# Recognizing a helical surface on a STAS/SEC14 domain protein

A protein surface that mixes exposed hydrocarbon with charged groups asks two things of a partner. It must displace water from the nonpolar side chains, and it must leave the charges either solvated or suitably paired. The largely helical site considered here, on a STAS/SEC14 domain-containing protein from Polyangiaceae, poses this problem to a minibinder of 74 residues.

Target sequence: MSTSSSFEERFGPHRLRFEAPNQICTVLDGSLSVDEAQGIIDRIYEIGRKHGPLLSMLDVTRYKTSGERVRQVFLRGSTERIPVVAGAIFGASFPIRIAMSMVLTAGAHILPSRFSFPVTFVATEAEARAWLASHRPADSERTGPGELLPTGT

Starting binder sequence: QKLSKKERKEKREKKIKEIKKLYEKQKKAFRREAKKEKKKGNPEEIKEAVKEALKEMKEFFTFSVEFMKENIFN

Backbone model:
């Protein structure tokens, strides 16, 4: 008889929503400042400590690139593993996809213990939610017969 | 017993080589994706985005090398 509540917080124009039991949804609107980027990542760590491994959905439809200092926030922080087991990003324009891919790829190489989770770029929220559902933590993983599978992301 | 200056330098050079290989792989994948985007429509706009993205990749590679120097050397 426990209840988990969804909640939403703002970091400037950006929103971070928790959807129980284990999903976060971030909406980026405009450019991120260093403080906003730091605040969001710190909050994700807090949520993960409380709720365990998270599925992360990121809406970048209205996001604008934010420069090198903001990108550096994601590398300079804690070496603690980001508590995300899978991430899906939707709404990215081509330049935004490239910018985000650089940070994620470099992070996975430089700090693999921190950034070792799959990330995909998809067109829509529905596609993002479907992809995240297929990437639940290992104790929730389904085992299926060896059929022809879609090519991966 | 600490690693010598020579051993730390060799370790750093190895990591820098790994980052360079990753950077070249990323550029190749990016150019492949850019070809797809040009076929979808706006080639002038994609050309400018490619140019800017390559500049940002170089800047971030430079930062990544400096980050590793700070973590290895200190």
């Amino acid at each position: 008889m426990s209840t988990s509540s969804s909640f939403e917080e703002r970091f400037g124009p950006h929103r971070l929503r928790f959807e129980a039991p284990n999903q976060i949804c971030t909406v980026l609107d405009g450019s991120l400042s260093v403080d906003e980027a730091q605040g969001i990542i710190d909050r994700i760590y807090e949520i993960g400590r409380k709720h365990g491994p998270l599925l992360s959905m990121l809406d970048v439809t209205r996001y604008k690139t934010s420069g090198e200092r903001v990108r550096q926030v994601f590398l300079r922080g804690s070496t603690e593993r980001i508590p995300v087991v899978a991430g899906a990003i939707f709404g990215a324009s081509f330049p935004i996809r490239i910018a985000m891919s650089m940070v994620l790829t470099a992070g996975a190489h430089i700090l693999p213990s921190r950034f070792s989770f799959p990330v995909t770029f998809v067109a829509t929220e529905a596609e993002a939610r479907a992809w995240l559902a297929s990437h639940r933590p290992a104790d929730s993983e389904r085992t299926g017969p060896g059929e022809l599978l879609p090519t991966g992301t | 017993q600490k690693l010598s200056k020579k051993e730390r330098k060799e370790k750093r050079e190895k990591k820098i080589k790994e980052i360079k290989k990753l950077y070249e792989k990323q550029k190749k994948a990016f150019r492949r994706e850019a070809k797809k985007e040009k076929k979808k429509g706006n080639p002038e706009e994609i050309k400018e985005a490619v140019k800017e993205a390559l500049k940002e990749m170089k800047e971030f590679f430079t930062f990544s090398v400096e980050f590793m120097k700070e973590n290895i050397f200190n």

All structures here are computer models, and every effect on binding is predicted from them, not measured. Each variant is made from the current lead, the best design so far, and is compared with it. The first lead is the starting binder, which the model cannot place on the target with confidence.

## The middle of the binder's second helix

Mutating serine 64 to asparagine is predicted to reduce affinity. Asparagine brings a larger polar group and is generally less at home in a helix. Neither this variant nor its parent docks convincingly, however, so no contact can account for the loss. Ser64 stays.

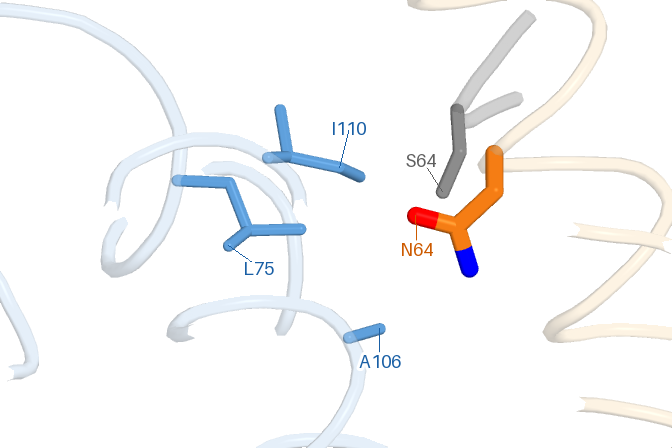
Serine 64 to asparagine beside target Leu75, Ala106 and Ile110, with the old side chain in gray, the new one in orange and target residues in blue. The close-ups each come from a single predicted structure, whose polar contacts are dashed; the discussion ignores those that don't recur across predictions.

For glutamate 56 to glutamine, the computed call is better. The binder now takes up a defined position, in which its Gln56 lies against target Arg71 and forms a hydrogen bond with it. The mutation removes a negative charge but keeps an oxygen that can accept a bond from arginine. With no reliable earlier structure for comparison, that bond is only a possible cause of the gain. This variant becomes the current lead.

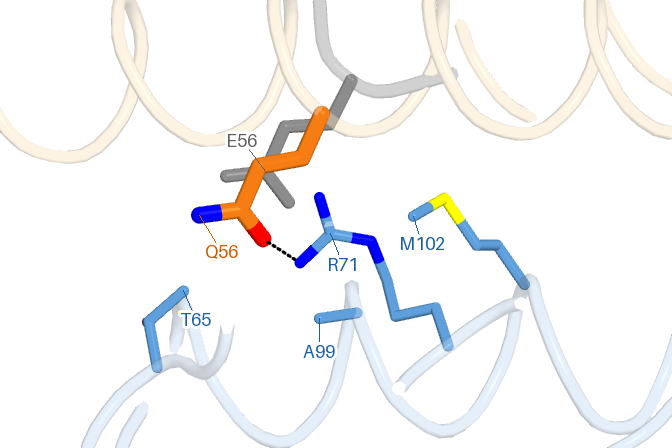
Glutamate 56 to glutamine, with target Thr65, Arg71, Ala99 and Met102.

Per the model, phenylalanine 60 to glutamate probably impairs recognition of the target. In the lead, the ring rests among target Leu75, Met102, Val103 and Ala106 and against Arg71. With glutamate, the complex loses its defined arrangement. A carboxylate is costly to strip of water, and this mostly nonpolar patch presumably offers too little in return.

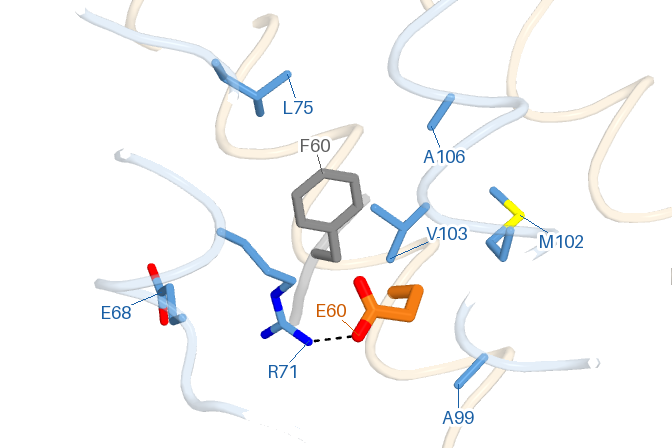
Phenylalanine 60 to glutamate, with target residues including Arg71, Leu75, Met102 and Val103.

## Around target Met102

Glutamine 26 to methionine, within the binding region of the binder's first helix, has a neutral influence on predicted binding. Gln26 contacts target Thr105, whereas methionine also reaches Ser101 and Met102. Elsewhere, binder Lys15 comes to rest on target His109, and binder Gln56 loses its hydrogen bond to Arg71. The gains and the loss may offset each other, and the lead keeps Gln26.

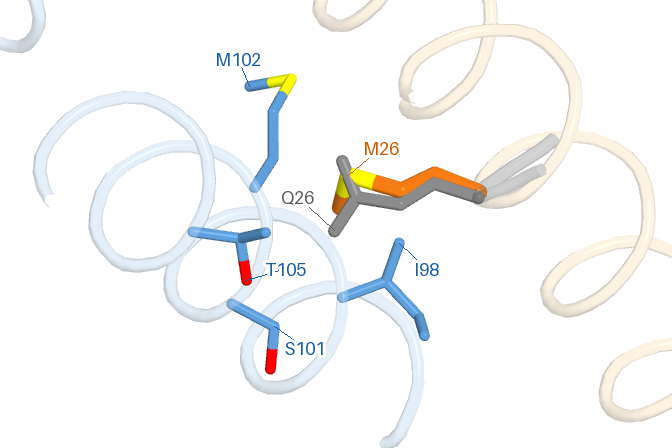
Glutamine 26 to methionine, with target Ile98, Ser101, Met102 and Thr105.

Changing phenylalanine 60 to isoleucine is expected to lower affinity. The ring's seat between target Leu75 and Met102 gives way to a complex that cannot be modelled reliably. Since isoleucine is also nonpolar, hydrophobicity alone seems insufficient: a shorter, branched side chain probably cannot cover the same surface.

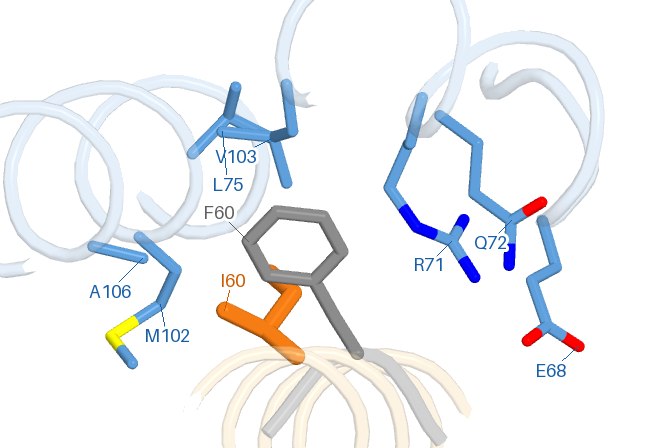
Phenylalanine 60 to isoleucine, with target residues including Leu75, Met102, Val103 and Ala106.

## The two ends of the site, at target Phe94 and Ile110

For alanine 34 to tryptophan together with methionine 68 to tryptophan, the prediction is worse. In the lead, binder Ala34 on the first helix grazes target Phe94, and binder Met68 on the second lies against target Ile110. The double mutant has no dependable docking geometry. Bulky indoles may crowd either end, but their effects cannot be separated.

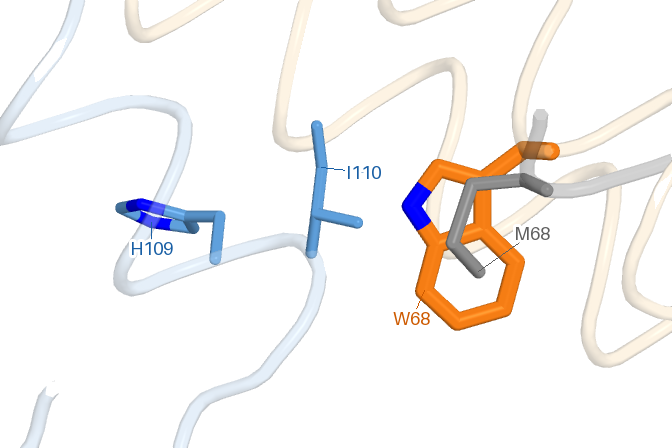
Methionine 68 to tryptophan, with target His109 and Ile110.

According to the model, methionine 68 to tyrosine probably weakens recognition. Tyrosine only brushes target Ile110, which methionine contacts well, and the hydrogen bond from binder Gln56 to target Arg71 disappears. A flexible chain may follow this surface better than a rigid ring, a reading that also fits the tryptophan variant. Met68 is retained.

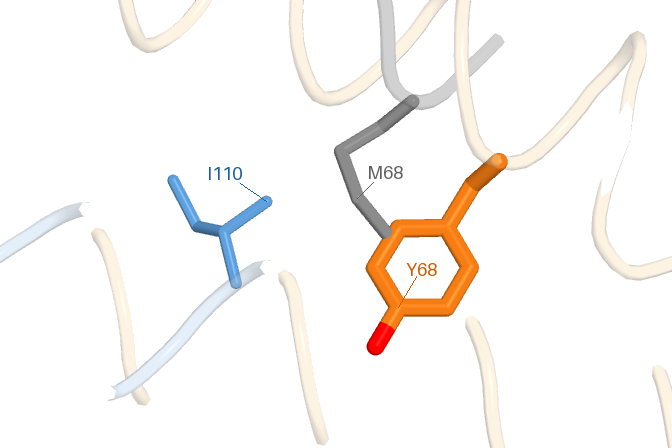
Methionine 68 to tyrosine, with target Ile110.

## From target Arg71 to Pro95

Glutamate 59 to asparagine combined with phenylalanine 60 to lysine strongly disfavors binding in the model. In the lead, binder Glu59 forms a salt bridge with target Arg71, although it also sits near the like charge of target Glu68. The mutations remove that acid and put a cation in place of the ring, close to the arginine, and no credible complex results. The other position 60 variants make the missing ring a likely contributor, though its share is unknown.

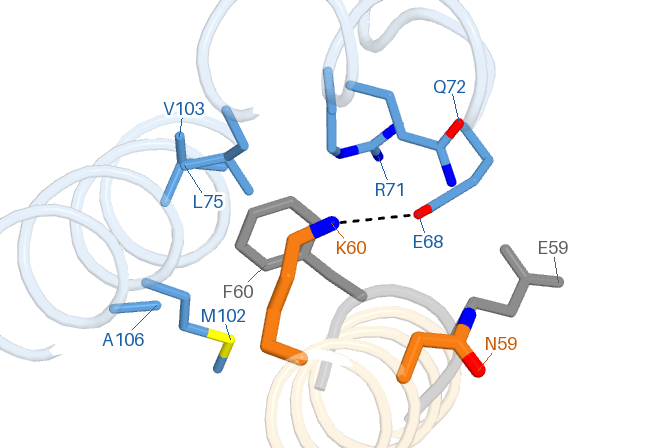
Glutamate 59 to asparagine and phenylalanine 60 to lysine, with target residues including Glu68, Arg71, Leu75 and Met102.

Incorporating the mutation of alanine 53 to leucine is predicted to boost affinity. Ala53, on the binder's second helix, makes no lasting contact, but leucine reaches target Pro95, Ile98 and Ala99. Binder Glu59 also settles against target Glu68. The longer side chain plausibly buries nonpolar surface that a methyl group cannot reach, while remaining well suited to a helix. The current lead now carries Leu53 along with Gln56.

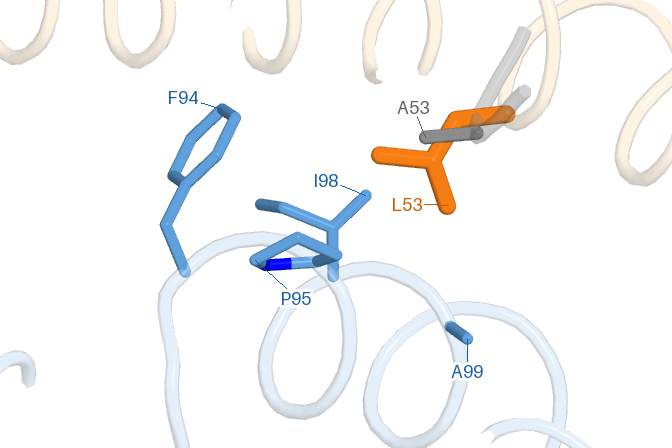
Alanine 53 to leucine, with target Phe94, Pro95, Ile98 and Ala99.

For glutamate 59 to proline, the modelled verdict is far worse. The salt bridge to target Arg71 is gone, proline scarcely meets target Glu68, and binder Phe63 loses contact with target Arg76. Any relief from repulsion by Glu68 appears to be outweighed. Proline also lacks the backbone NH that a helix needs, so distortion may matter as much as the lost charge.

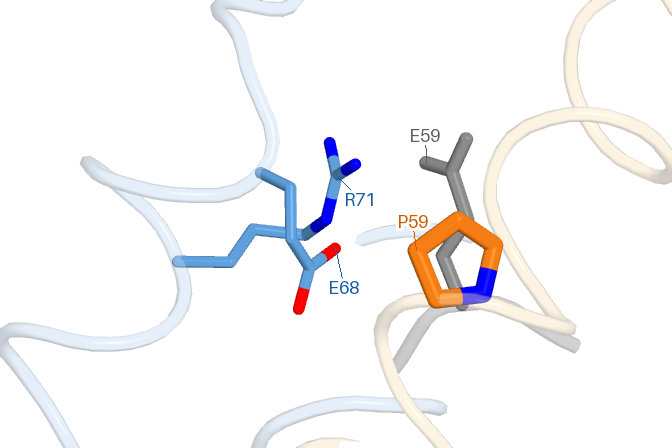
Glutamate 59 to proline, with target Glu68 and Arg71.

## The first helix opposite target His109

Per the model, glutamate 18 to glutamine probably leaves recognition intact. Binder Glu18 leans on target His109, while glutamine has no consistent partner. That contact evidently contributes little, and the lead is unchanged.

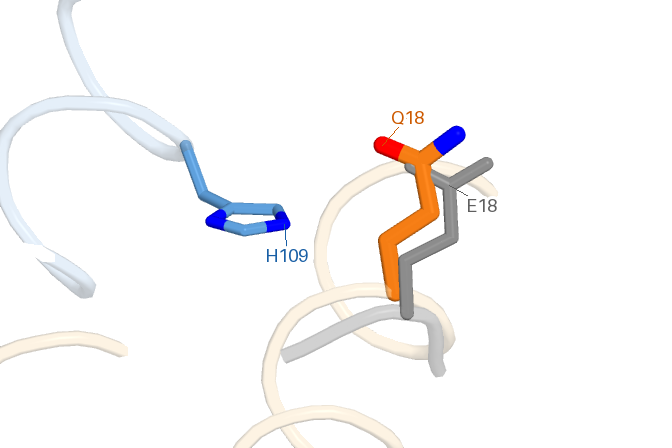
Glutamate 18 to glutamine, with target His109.

Isoleucine 19 to serine, in the same binding region, strongly favors predicted binding. Isoleucine sits against target Ile110, whereas serine makes only glancing contact with His109. A turn away, binder Lys15 gains a hydrogen bond to His109 that involves the backbone. The smaller residue may let the helix settle where this bond can form, although the contacts only partly explain so large a gain. Ser19 joins the current lead.

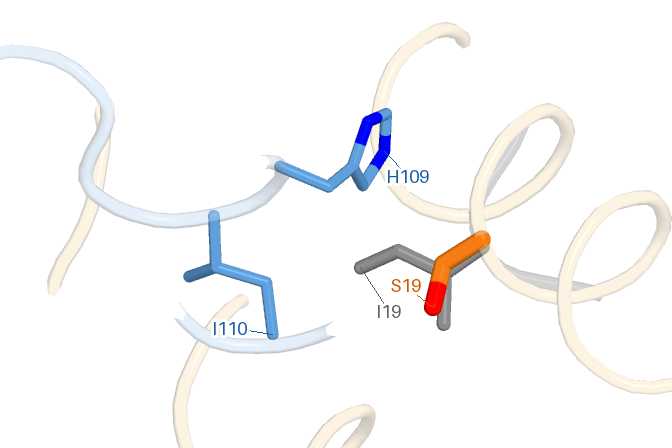
Isoleucine 19 to serine, with target His109 and Ile110.

## The nonpolar stretch from target Leu75 to Phe94

Introducing phenylalanine 60 to glutamate into this lead is expected to reduce affinity sharply. This time the modelled complex shows what is exchanged. Glutamate touches target Arg71 and forms a salt bridge with it, but gives up the ring's contacts with Glu68, Leu75, Met102, Val103 and Ala106. Meanwhile, binder Glu59 loses its own bridge to Arg71, and binder Gln56 no longer rests on that arginine. The new ion pair seems merely to replace an existing one, at the price of broad nonpolar packing.

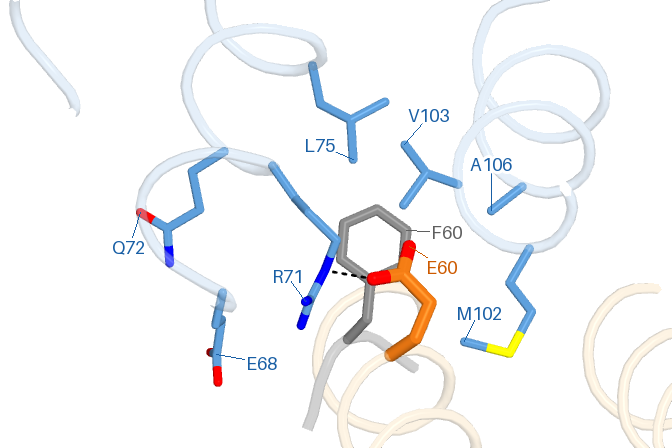
Phenylalanine 60 to glutamate, with target residues including Glu68, Arg71, Leu75 and Met102.

For phenylalanine 30 to proline with glutamate 37 to leucine, the computed call is much worse. Both lie on the binder's first helix, where Phe30 covers target Phe94 and Ile98, and Glu37 also meets Phe94. The variant cannot be positioned with any certainty. A proline within the helix is the natural suspect, but neither mutation is tested alone.

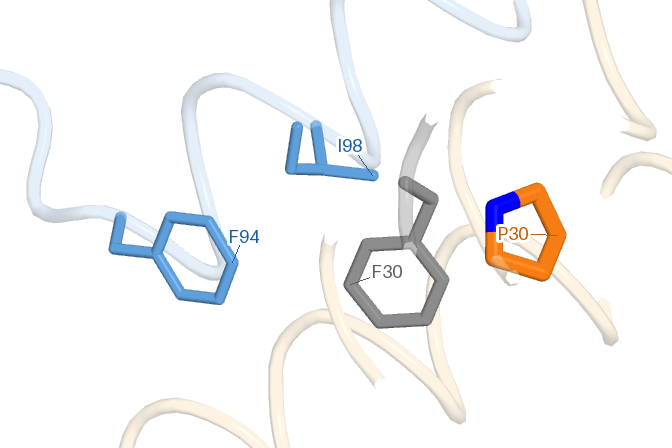
Phenylalanine 30 to proline, with the variant laid onto the earlier design's pose beside target Phe94 and Ile98.

## Along both binder helices

In the model, serine 64 to asparagine probably leaves the current lead's recognition of the target as it is. Serine lightly touches target Leu75 and Ile110, while asparagine makes fuller contact with Ile110 alone. The same mutation is unfavorable in the starting binder, so its effect appears to depend on the surrounding sequence. It helps in neither setting, and Ser64 remains.

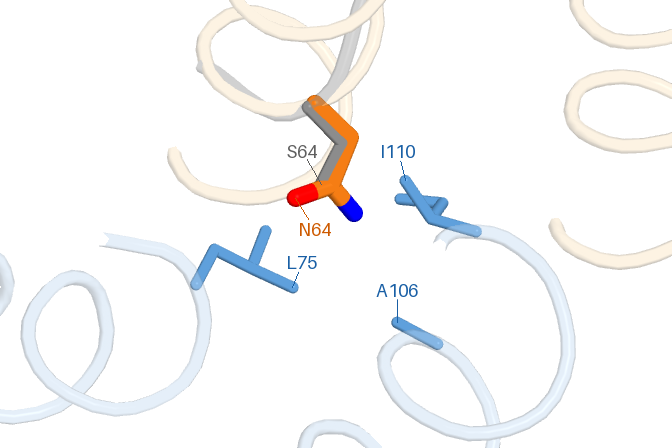
Serine 64 to asparagine, with target Leu75, Ala106 and Ile110.

Lysine 17 to arginine, in the binder's first helix, has a neutral influence on computed binding. Neither side chain engages the target steadily, and the positive charge is conserved, which probably explains the indifference. The lead keeps Lys17.

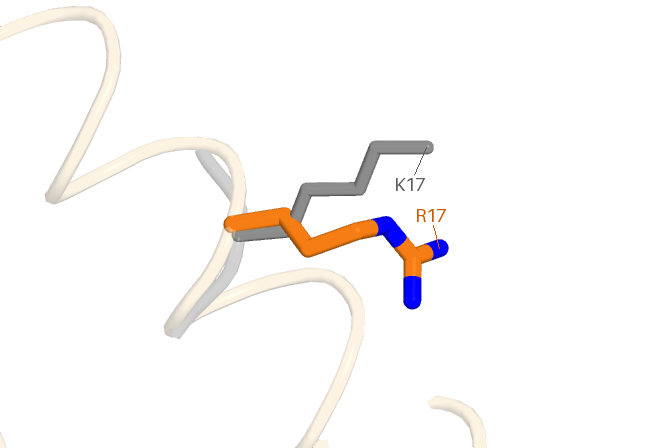
Lysine 17 to arginine, with no target residue near enough to be drawn.

Incorporating phenylalanine 30 to leucine together with isoleucine 46 to leucine is predicted to raise affinity. Leu30 preserves the ring's contacts with target Phe94 and Ile98. On the second helix, Leu46 lies against Phe94, which isoleucine only skims. Binder Gln26 gains contact with target Met102 and binder Glu33 with target Ile98, while binder Ala34 loses touch with Phe94. The helices seem to repack around this end of the site. Credit belongs to the pair, and both mutations are kept.

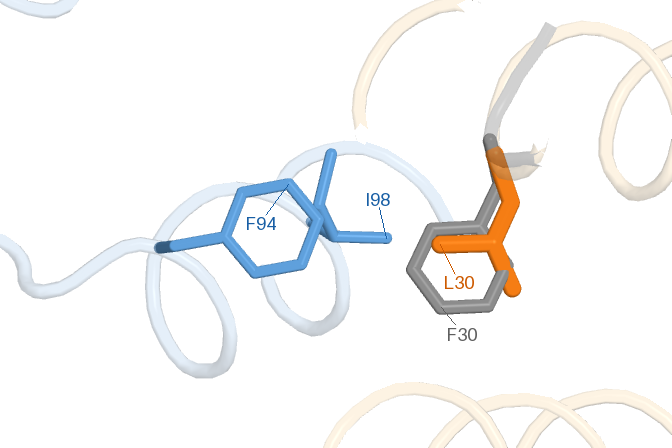
Phenylalanine 30 to leucine, with target Phe94 and Ile98.

## The interface as a whole

The best design overall carries Ser19, Leu30, Leu46, Leu53 and Gln56. It is predicted to bind far better than the starting binder, and its interface is modelled with confidence.

Final binder sequence: QKLSKKERKEKREKKIKESKKLYEKQKKALRREAKKEKKKGNPEELKEAVKELLKQMKEFFTFSVEFMKENIFN

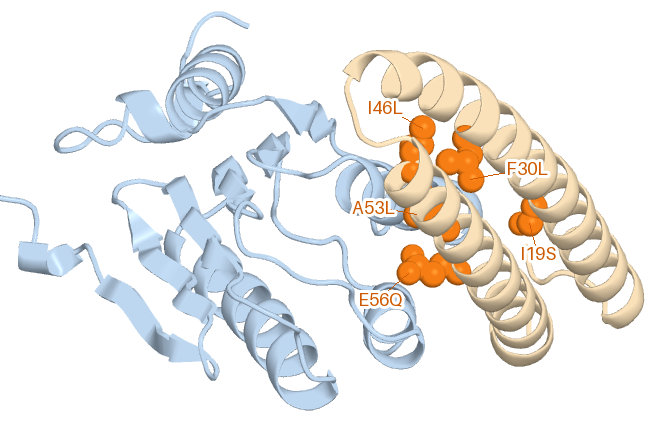
The whole final complex, with the target in pale blue, the binder in pale orange and the side chains that differ from the start as orange spheres.

The predictions favor a nonpolar binder face built around an aromatic ring at position 60, where phenylalanine spans target Leu75, Met102, Val103 and Ala106. Toward one end, they favor leucine at 53 and the pair of leucines at 30 and 46, which together cover target Phe94, Pro95, Ile98 and Ala99. Toward the other, they favor flexible methionine at 68 against target Ile110. Binder Leu22, Met57, Phe63 and Phe67 extend this face in the model, though no variant tests them.

Polar residues suit the margins. Binder Glu59 pairs with target Arg71, and neutral glutamine is preferred to another acid at nearby position 56. Small, polar serine is strongly preferred to isoleucine at 19, and in the final model both it and binder Lys15 form hydrogen bonds with target His109. The mutations tried at binder positions 17, 18 and 26 make little difference.

The predictions argue against a charged or smaller, branched residue at 60, a bulky ring at 68, and proline within the contacting helices. They favor nonpolar side chains sized to the surface they cover, bordered by polar groups that can reach the target's arginine and histidine.